The target was a YdhG-like domain-containing protein from Dactylosporangium.

Target sequence: MTGDGEPSGFEELLAEHCASIGALTRHLREVILAARPDLTERVYRGWPGLGFHHPSRGCIAAVYPARDHVSVGFEHGADLPDPHGLLEGTGRRLRYLRFKPDDSAPTHEHLIEYLALATA

Starting minibinder sequence: MPSREELEEELRFLVASLEYAADEGADPETARRIREFLAGLSRGDPEELYEEAERLLDEVERKR

Modelled complex:
């Protein structure tokens, strides 16, 4: 483990995806850590993804690379305000932002805003 | 019920929450049930897996 290095298992997570998805995943991870340096990260074993945890509030957000996009999900996202109409999902709990390499939205500023809402 | 693509997206997050709960705080009986569920992920029907994951997570949240 390095100090500010990548968590164990992160390179393996990205290896299953193309270079543009890997690069986007790294970018979103860096945005989250810069905005919330108090969160700890964990690579999940059951279905590989990257979670960001608060010591008293549990999982705040998780990043899941997919074939053509990267999702950032909020475990209690159904309770979040959605000021930009960017949250997706129809389940009872989860909402997520879907990032694609070529899309103009969501932006990293949107991610920061939704992270702040999820921790409010 | 989420659509098929949404089902896979949501199941990933539910599985992550259950894995965390089993490792970090669920009572021993609930943790065992979670681990049995997780062991069967590759064999299950996605809709059935989603419903069971939701049930387990509800139980975890109720028991704390």
């Amino acid at each position: 483990m390095t100090g500010d290095g990548e968590p164990s298992g992160f390179e393996e997570l990205l290896a299953e995806h193309c270079a543009s998805i890997g690069a986007l995943t790294r970018h979103l991870r860096e945005v989250i850590l810069a905005a919330r340096p108090d969160l700890t990260e964990r690579v999940y074993r059951g279905w590989p993804g990257l979670g960001f945890h608060h010591p008293s509030r549990g999982c705040i957000a998780a990043v899941y690379p997919a074939r053509d996009h990267v999702s950032v999900g909020f475990e209690h996202g159904a309770d979040l305000p959605d000021p930009h109409g960017l949250l997706e999902g129809t389940g009872r709990r989860l909402r997520y932002l879907r990032f694609k390499p070529d899309d103009s939205a969501p932006t990293h500023e949107h991610l920061i805003e939704y992270l702040a809402l999820a921790t409010a | 019920m989420p659509s098929r693509e949404e089902l896979e997206e949501e199941l990933r997050f539910l599985v992550a929450s259950l894995e965390y709960a089993a490792d970090e705080g669920a009572d021993p009986e609930t943790a065992r049930r979670i681990r049995e569920f997780l062991a069967g992920l590759s064999r299950g029907d996605p809709e059935e897996l989603y419903e069971e994951a939701e049930r387990l997570l509800d139980e975890v949240e109720r028991k704390r």

Nothing was measured experimentally; all structures and binding outcomes were computed predictions.

Benchmarked against the starting design, which served as the first baseline, the E9Y/R12W variant ranked about equally for predicted binding. In helix 1 of the binder, E9 had hydrogen-bonded to target S71 and rested against target Y96, while R12 had lain against target W47 and Y64. The variant could not be placed reliably on the target, so the contacts of the two new aromatic rings were unknown. Neither edit was kept.

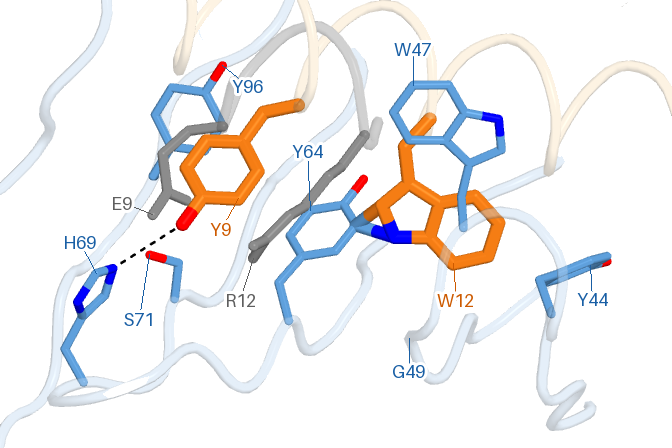
Binder edits E9Y and R12W near target W47, Y64, S71 and Y96, with old side chains in gray, new ones in orange and target residues in blue. Only one of the repeated predictions is pictured each time, with dashes for its possible hydrogen bonds; the text goes by what most predictions agree on, which may be fewer bonds.

F13S was predicted to leave binding essentially unchanged. The ring of binder F13, in helix 1, had covered target A62, Y64, G73 and L94, whereas the small, polar serine reached only L94. Giving up that much packing would ordinarily carry a cost, and the contacts did not explain why none appeared here. The baseline retained F13.

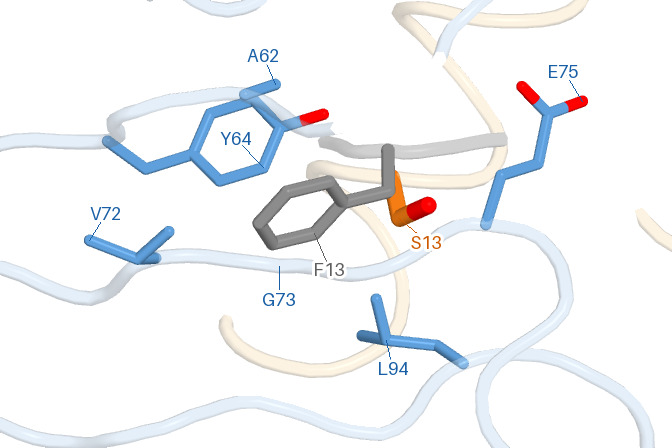
Binder edit F13S beside target A62, Y64, G73 and L94.

E54K gave a regression from the baseline in predicted binding. Binder E54, in helix 3, had formed salt bridges with R92 and R93 in a target loop. No dependable pose emerged for the variant, but exchanging a negative charge for a positive one beside two arginines plausibly turned attraction into repulsion. The edit was discarded.

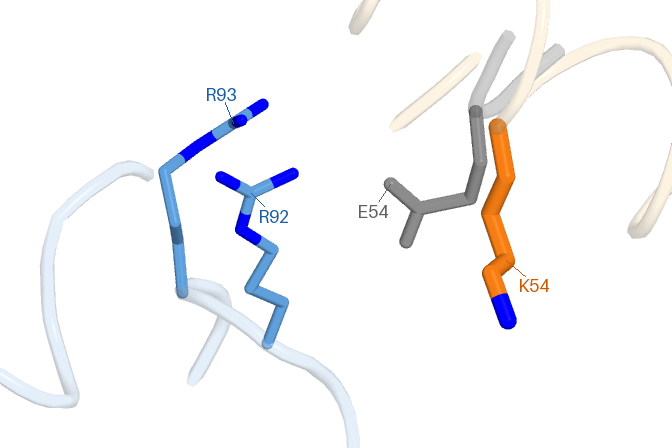
Binder edit E54K beside target R92 and R93.

With R12L, A16L and L57P, the design was modelled as a looser binder than the baseline. Binder R12 and A16 had sat against the aromatic patch formed by target Y44, W47 and Y64, and binder L57 against target R93. The new arrangement was uncertain. Proline lacks the backbone NH that a helix uses for hydrogen bonding and may have disturbed helix 3, although its effect could not be separated from that of the leucines. None of the edits was retained.

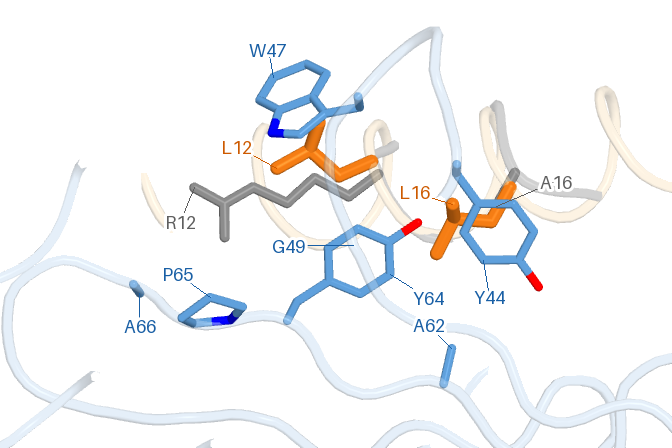
Binder edits R12L and A16L, laid onto the baseline pose, near target Y44, W47, A62 and Y64.

Carrying R12F, F13L and Y20W, the binder was expected to attach about as firmly as the baseline. F12 spread beyond target W47 and Y64 to reach Y44, P48, G49 and A62. Binder L13 kept most of the phenylalanine's partners but lost target Y64, and binder W20 stayed on target H53 while trading R42 for G58. Wider aromatic contact at position 12 thus brought no net gain in this combination, and the baseline stood.

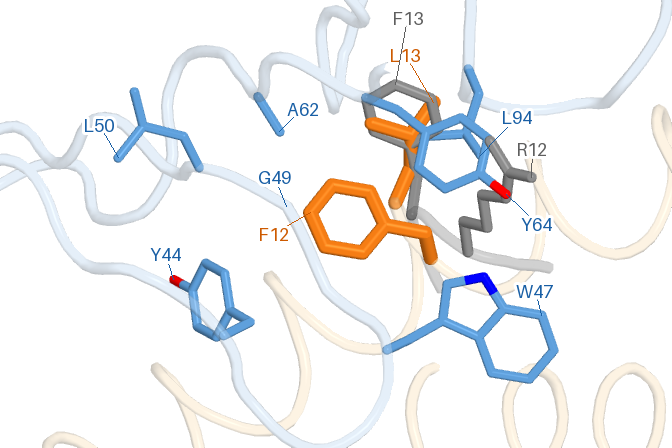
Binder edits R12F and F13L among target Y44, W47, A62, Y64 and L94.

Compared with the baseline, the A16I variant ranked about level for predicted binding. Binder A16 had touched target Y44 and Y64, and the larger isoleucine touched Y44 and A62 instead. Nearby, hydrogen bonds from the binder R12 backbone to target Y64 and from binder E19 to the target R45 backbone were lost. The added bulk appeared to rearrange contacts without improving the fit, and it was not adopted.

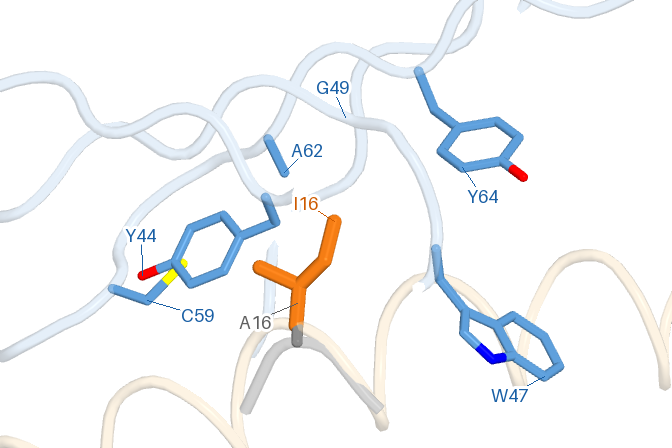
Binder edit A16I near target Y44, A62 and Y64.

The combination of A16F, S17A and A26V was predicted to make little difference to binding. Binder F16 added target C59 and A62 to the tyrosines that alanine had contacted. Binder A17 still touched target E75 but could not make the serine's hydrogen bond to it, and loop position 26 had no persistent target contact in either form. A gain and a loss may have cancelled, or each edit may have mattered little. The baseline was unchanged.

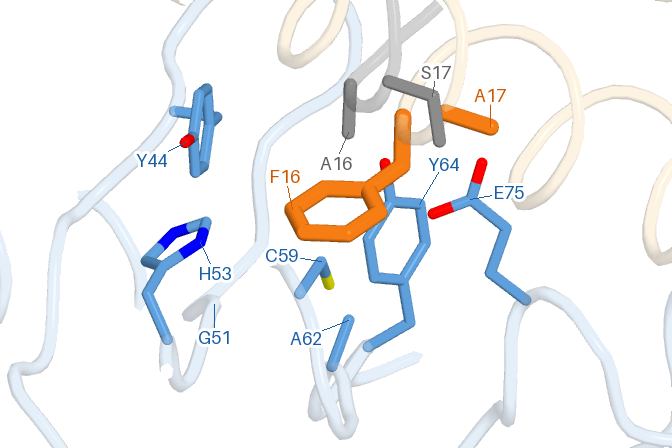
Binder edits A16F and S17A near target Y44, C59, A62, Y64 and E75.

E6I, D58N and E61P together marked a step back in computed binding. Binder E6 had hydrogen-bonded to target T90. In helix 3, binder D58 had paired with target R92 and R93, and binder E61 with R93, despite lying near the like-charged target E75. The variant's position on the target was unresolved. Removing acids that faced the arginines was a plausible cause, but so were the helical proline and the loss of the E6 hydrogen bond. The edits were dropped.

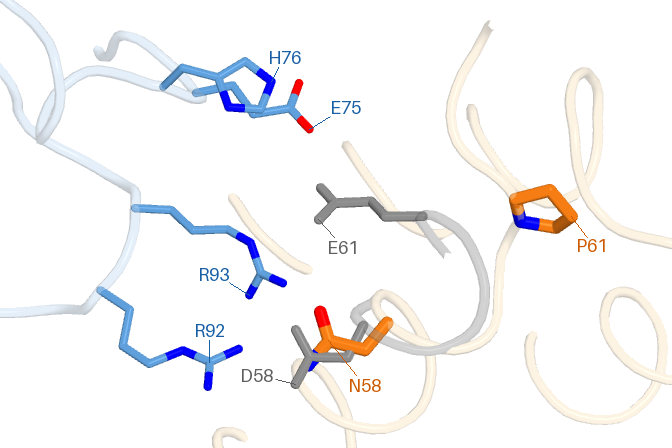
Binder edits D58N and E61P, laid onto the baseline pose, near target E75, H76, R92 and R93.

When A39D, P46L and D58E were evaluated, the result was predicted to bind about as tightly as the baseline, though in a different pose. Binder position 39 in helix 2, previously without a stable contact, formed a salt bridge with target R92. Binder E58 lost the bridges that aspartate had made to target R92 and R93, and position 46 had no lasting contact before or after. The altered pose offered no evident advantage, and the starting design remained the baseline.

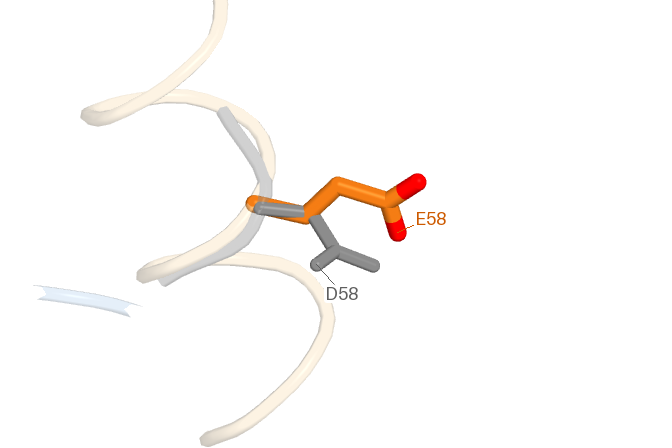
Binder edit D58E, with the old binder laid onto the new pose and no target residue close enough to be drawn.

Bearing R12K and S17F, the binder was expected to attach far more firmly. Binder K12 kept the arginine's packing against target W47 and Y64. At position 17, a hydrogen bond to target E75 gave way to a phenyl ring lying against target C59, E75 and L94. Elsewhere, binder E9 gained a salt bridge with target R98, and binder E10 shifted toward target Y96. Extra nonpolar burial one helical turn from binder F13 seemed the likeliest source of the gain, although neither edit was tested alone. This variant became the baseline.

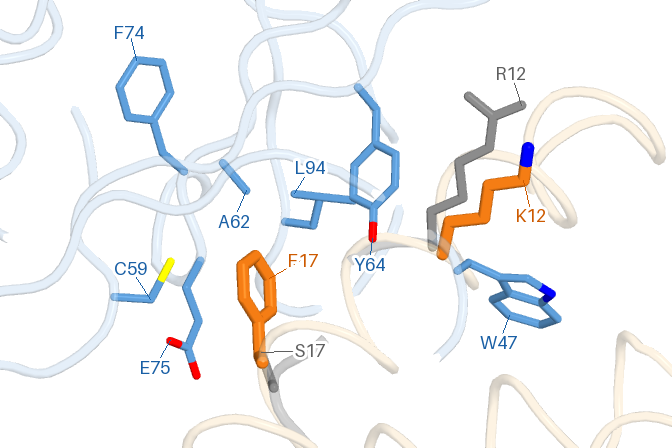
Binder edits R12K and S17F among target W47, C59, Y64, E75 and L94.

Set against this new baseline, the Y50H variant ranked higher for predicted binding. Both tyrosine and histidine at this helix 3 position only grazed target G91. The other changes were losses: the hydrogen bond from binder E10 to target Y96, and the contact of binder Y20 with target G58. The contacts therefore did not account for the improvement. Y50H was carried forward.

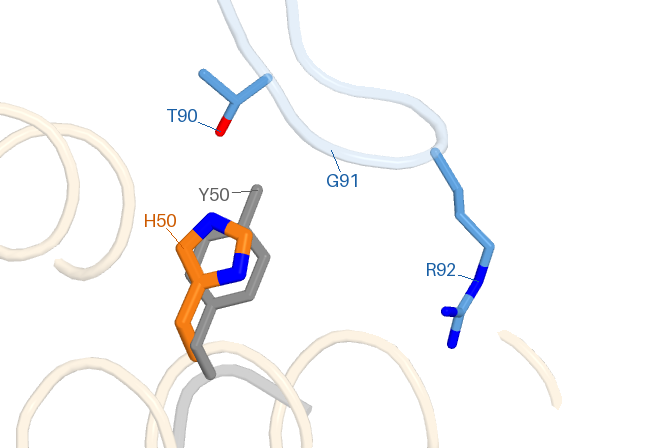
Binder edit Y50H near target T90, G91 and R92.

E10K, L11M and E54Q were together predicted to weaken binding sharply. Binder E10 had hydrogen-bonded to the side chain and backbone of target T90, L11 had leaned on target W47, and E54 had engaged target R92 and R93 through hydrogen bonds and a salt bridge. No trustworthy pose was obtained. Making the binder more positive near the arginine-bearing loop may have been unfavorable, in line with E54K, but the loss could not be assigned to one edit. All were rejected.

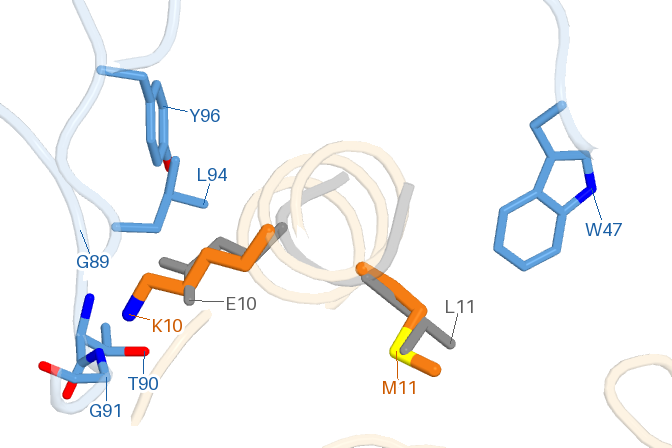
Binder edits E10K and L11M, laid onto the baseline pose, near target W47, T90, L94 and Y96.

R55A produced no appreciable change from the baseline in predicted binding. Binder R55, in helix 3, had made only marginal contact with target R92, and alanine did the same. The arginine apparently neither helped nor hindered much at this edge of the interface, and the edit was not kept.

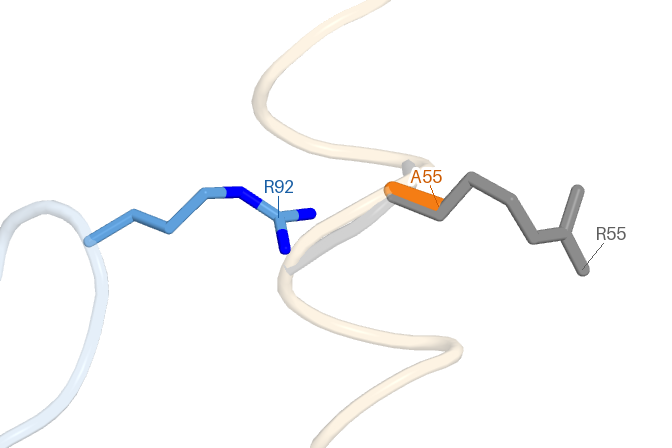
Binder edit R55A near target R92.

With L11F and A16I, the design was modelled as a much looser binder than the baseline. Binder F11 stayed against target W47, as leucine had. Binder I16 again exchanged target Y64 for A62, and the hydrogen bonds from the backbone of binder position 12 to target Y64 and from binder E19 to the target R45 backbone again disappeared. Because A16I alone had been neutral, suspicion fell on the larger ring at position 11. That earlier test had used a different baseline, however, and isoleucine might have been harder to accommodate next to binder F17. Both edits were discarded.

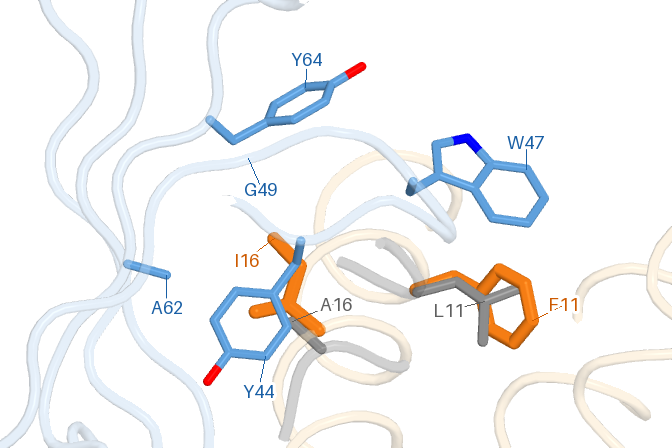
Binder edits L11F and A16I near target Y44, W47, A62 and Y64.

Carrying E9R, D23E and R55D, the binder was expected to attach more firmly. Binder E9 had hydrogen-bonded to target H69 and S71 and paired with target R98. The arginine instead hydrogen-bonded to target Y96 and lay along Y96 and R98, despite the like charge of the latter. Binder E23 preserved the salt bridges to target R42 and R45, while binder D55 made a new one to target R92. Since simply removing R55 had done little, any benefit there probably came from the added acid, though no edit was isolated. All three entered the baseline.

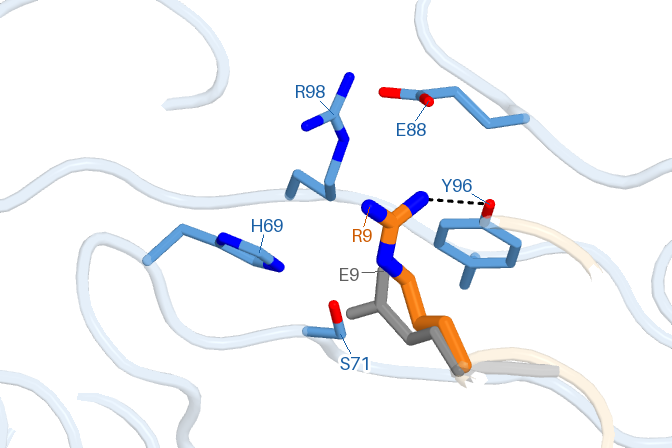
Binder edit E9R near target H69, S71, Y96 and R98.

Benchmarked against that baseline, the F13T variant ranked far lower for predicted binding. Binder F13 had been seated on target A62, Y64, S71, V72, G73, L94 and Y96, mostly strand residues, and the threonine variant could not be positioned with confidence. A small polar side chain would leave much of this surface uncovered, yet F13S had been tolerated in the starting design. The interface may have come to depend more on the ring, or the β-branched threonine may have suited the helix poorly. F13 was retained.

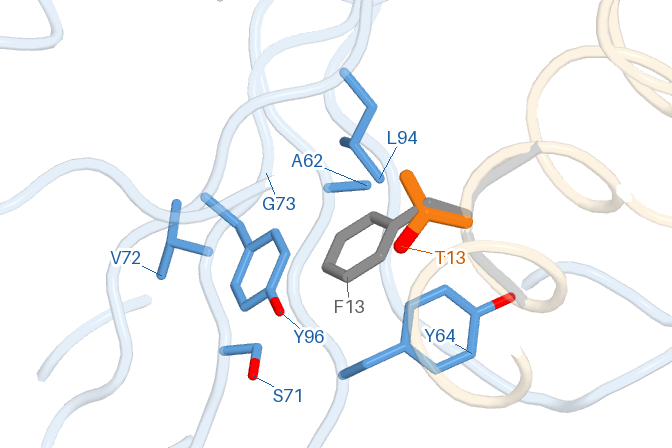
Binder edit F13T, laid onto the baseline pose, among target A62, Y64, S71, G73, L94 and Y96.

L7Y with V15F was predicted to weaken binding. Binder position 7 only brushed target T90 before and after, and F15 contacted target W47 as valine had. However, binder L11 lost its contact with target W47, binder A16 with target Y64, and binder L14 with target R93, while binder E54 gained contacts with the target's arginine loop. The larger ring may have displaced its neighbors from the aromatic patch, although it was not tested separately. Neither edit was adopted.

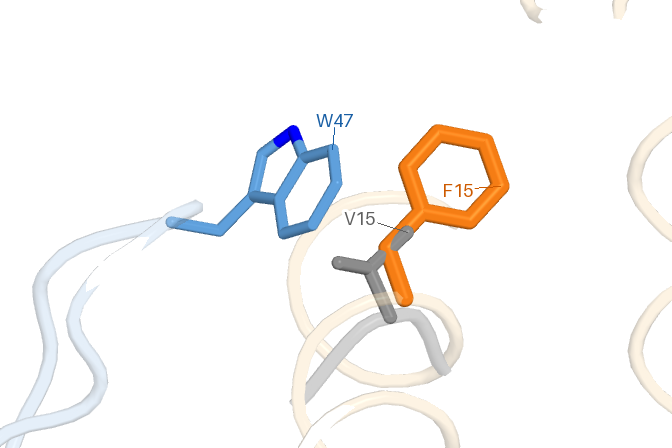
Binder edit V15F beside target W47.

L11V with F17Y brought a large regression in predicted binding. The shorter binder V11 still reached target W47. Binder Y17 kept the packing against target C59, E75 and L94 and added a hydrogen bond to the E75 backbone, so the contacts offered no clear explanation. Burying a hydroxyl may have cost more than that bond returned, or valine may have fitted the tryptophan less well than leucine. The baseline stood.

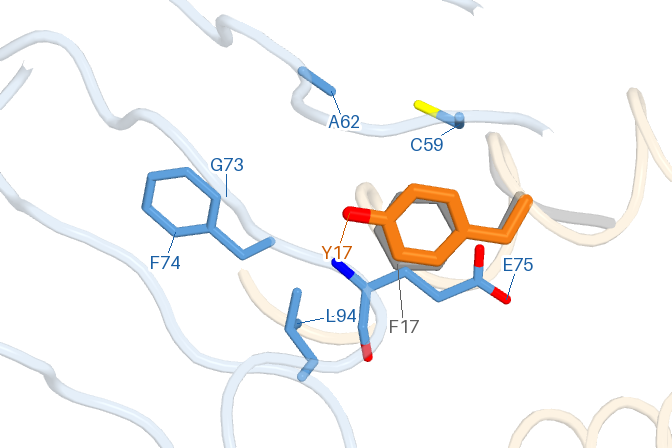
Binder edit F17Y near target C59, E75 and L94.

The best design overall carried E9R, R12K, S17F, D23E, Y50H and R55D. It ranked far above the starting design for predicted binding, and its interface was modelled with confidence.

Final sequence: MPSREELERELKFLVAFLEYAAEEGADPETARRIREFLAGLSRGDPEELHEEAEDLLDEVERKR

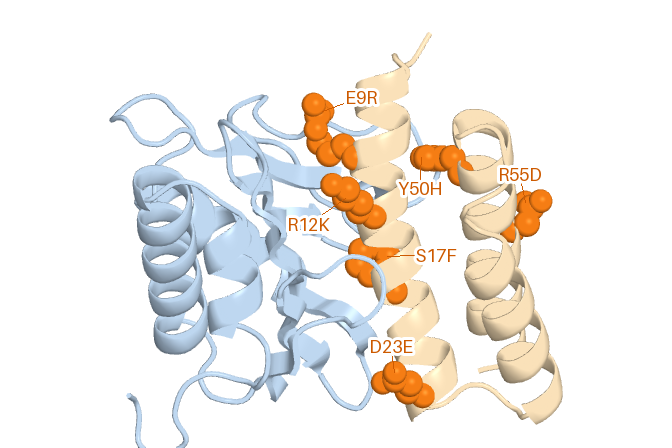
The whole final complex, with the target in pale blue, the binder in pale orange and side chains that differ from the start as orange spheres.

Taken together, the predictions favored a binder that laid a largely nonpolar face of helix 1 across the target's strands and neighboring loops. Phenylalanines at binder positions 13 and 17 formed its center, covering the surface around target C59, A62, G73 and L94. Beside them, binder L11, K12, V15 and a small A16 met the aromatic patch of target Y44, W47 and Y64. Polar residues flanked this core: binder R9 on target Y96, E10 on target T90, E19 on the backbone of target R45 and G46, and the acids E23 and E24 at the basic patch of target R42 and R45. On helix 3, the predictions favored an acidic face toward target R92 and R93, supplied by binder E51, E54, D55, D58 and E61, with the most direct evidence at position 54. They also preferred histidine to tyrosine at binder position 50, for no apparent structural reason.

The predictions disfavored reversing the charge of binder E54 and, in the improved interface, replacing F13 with threonine. On the less certain evidence of combined edits, they also argued against removing other acids near the target's T90–R93 loop, placing proline at binder position 57 or 61, replacing L11, enlarging V15 or adding a hydroxyl to F17. No variant with a bulkier nonpolar residue against the target's aromatic patch improved predicted binding, even where it made more contacts.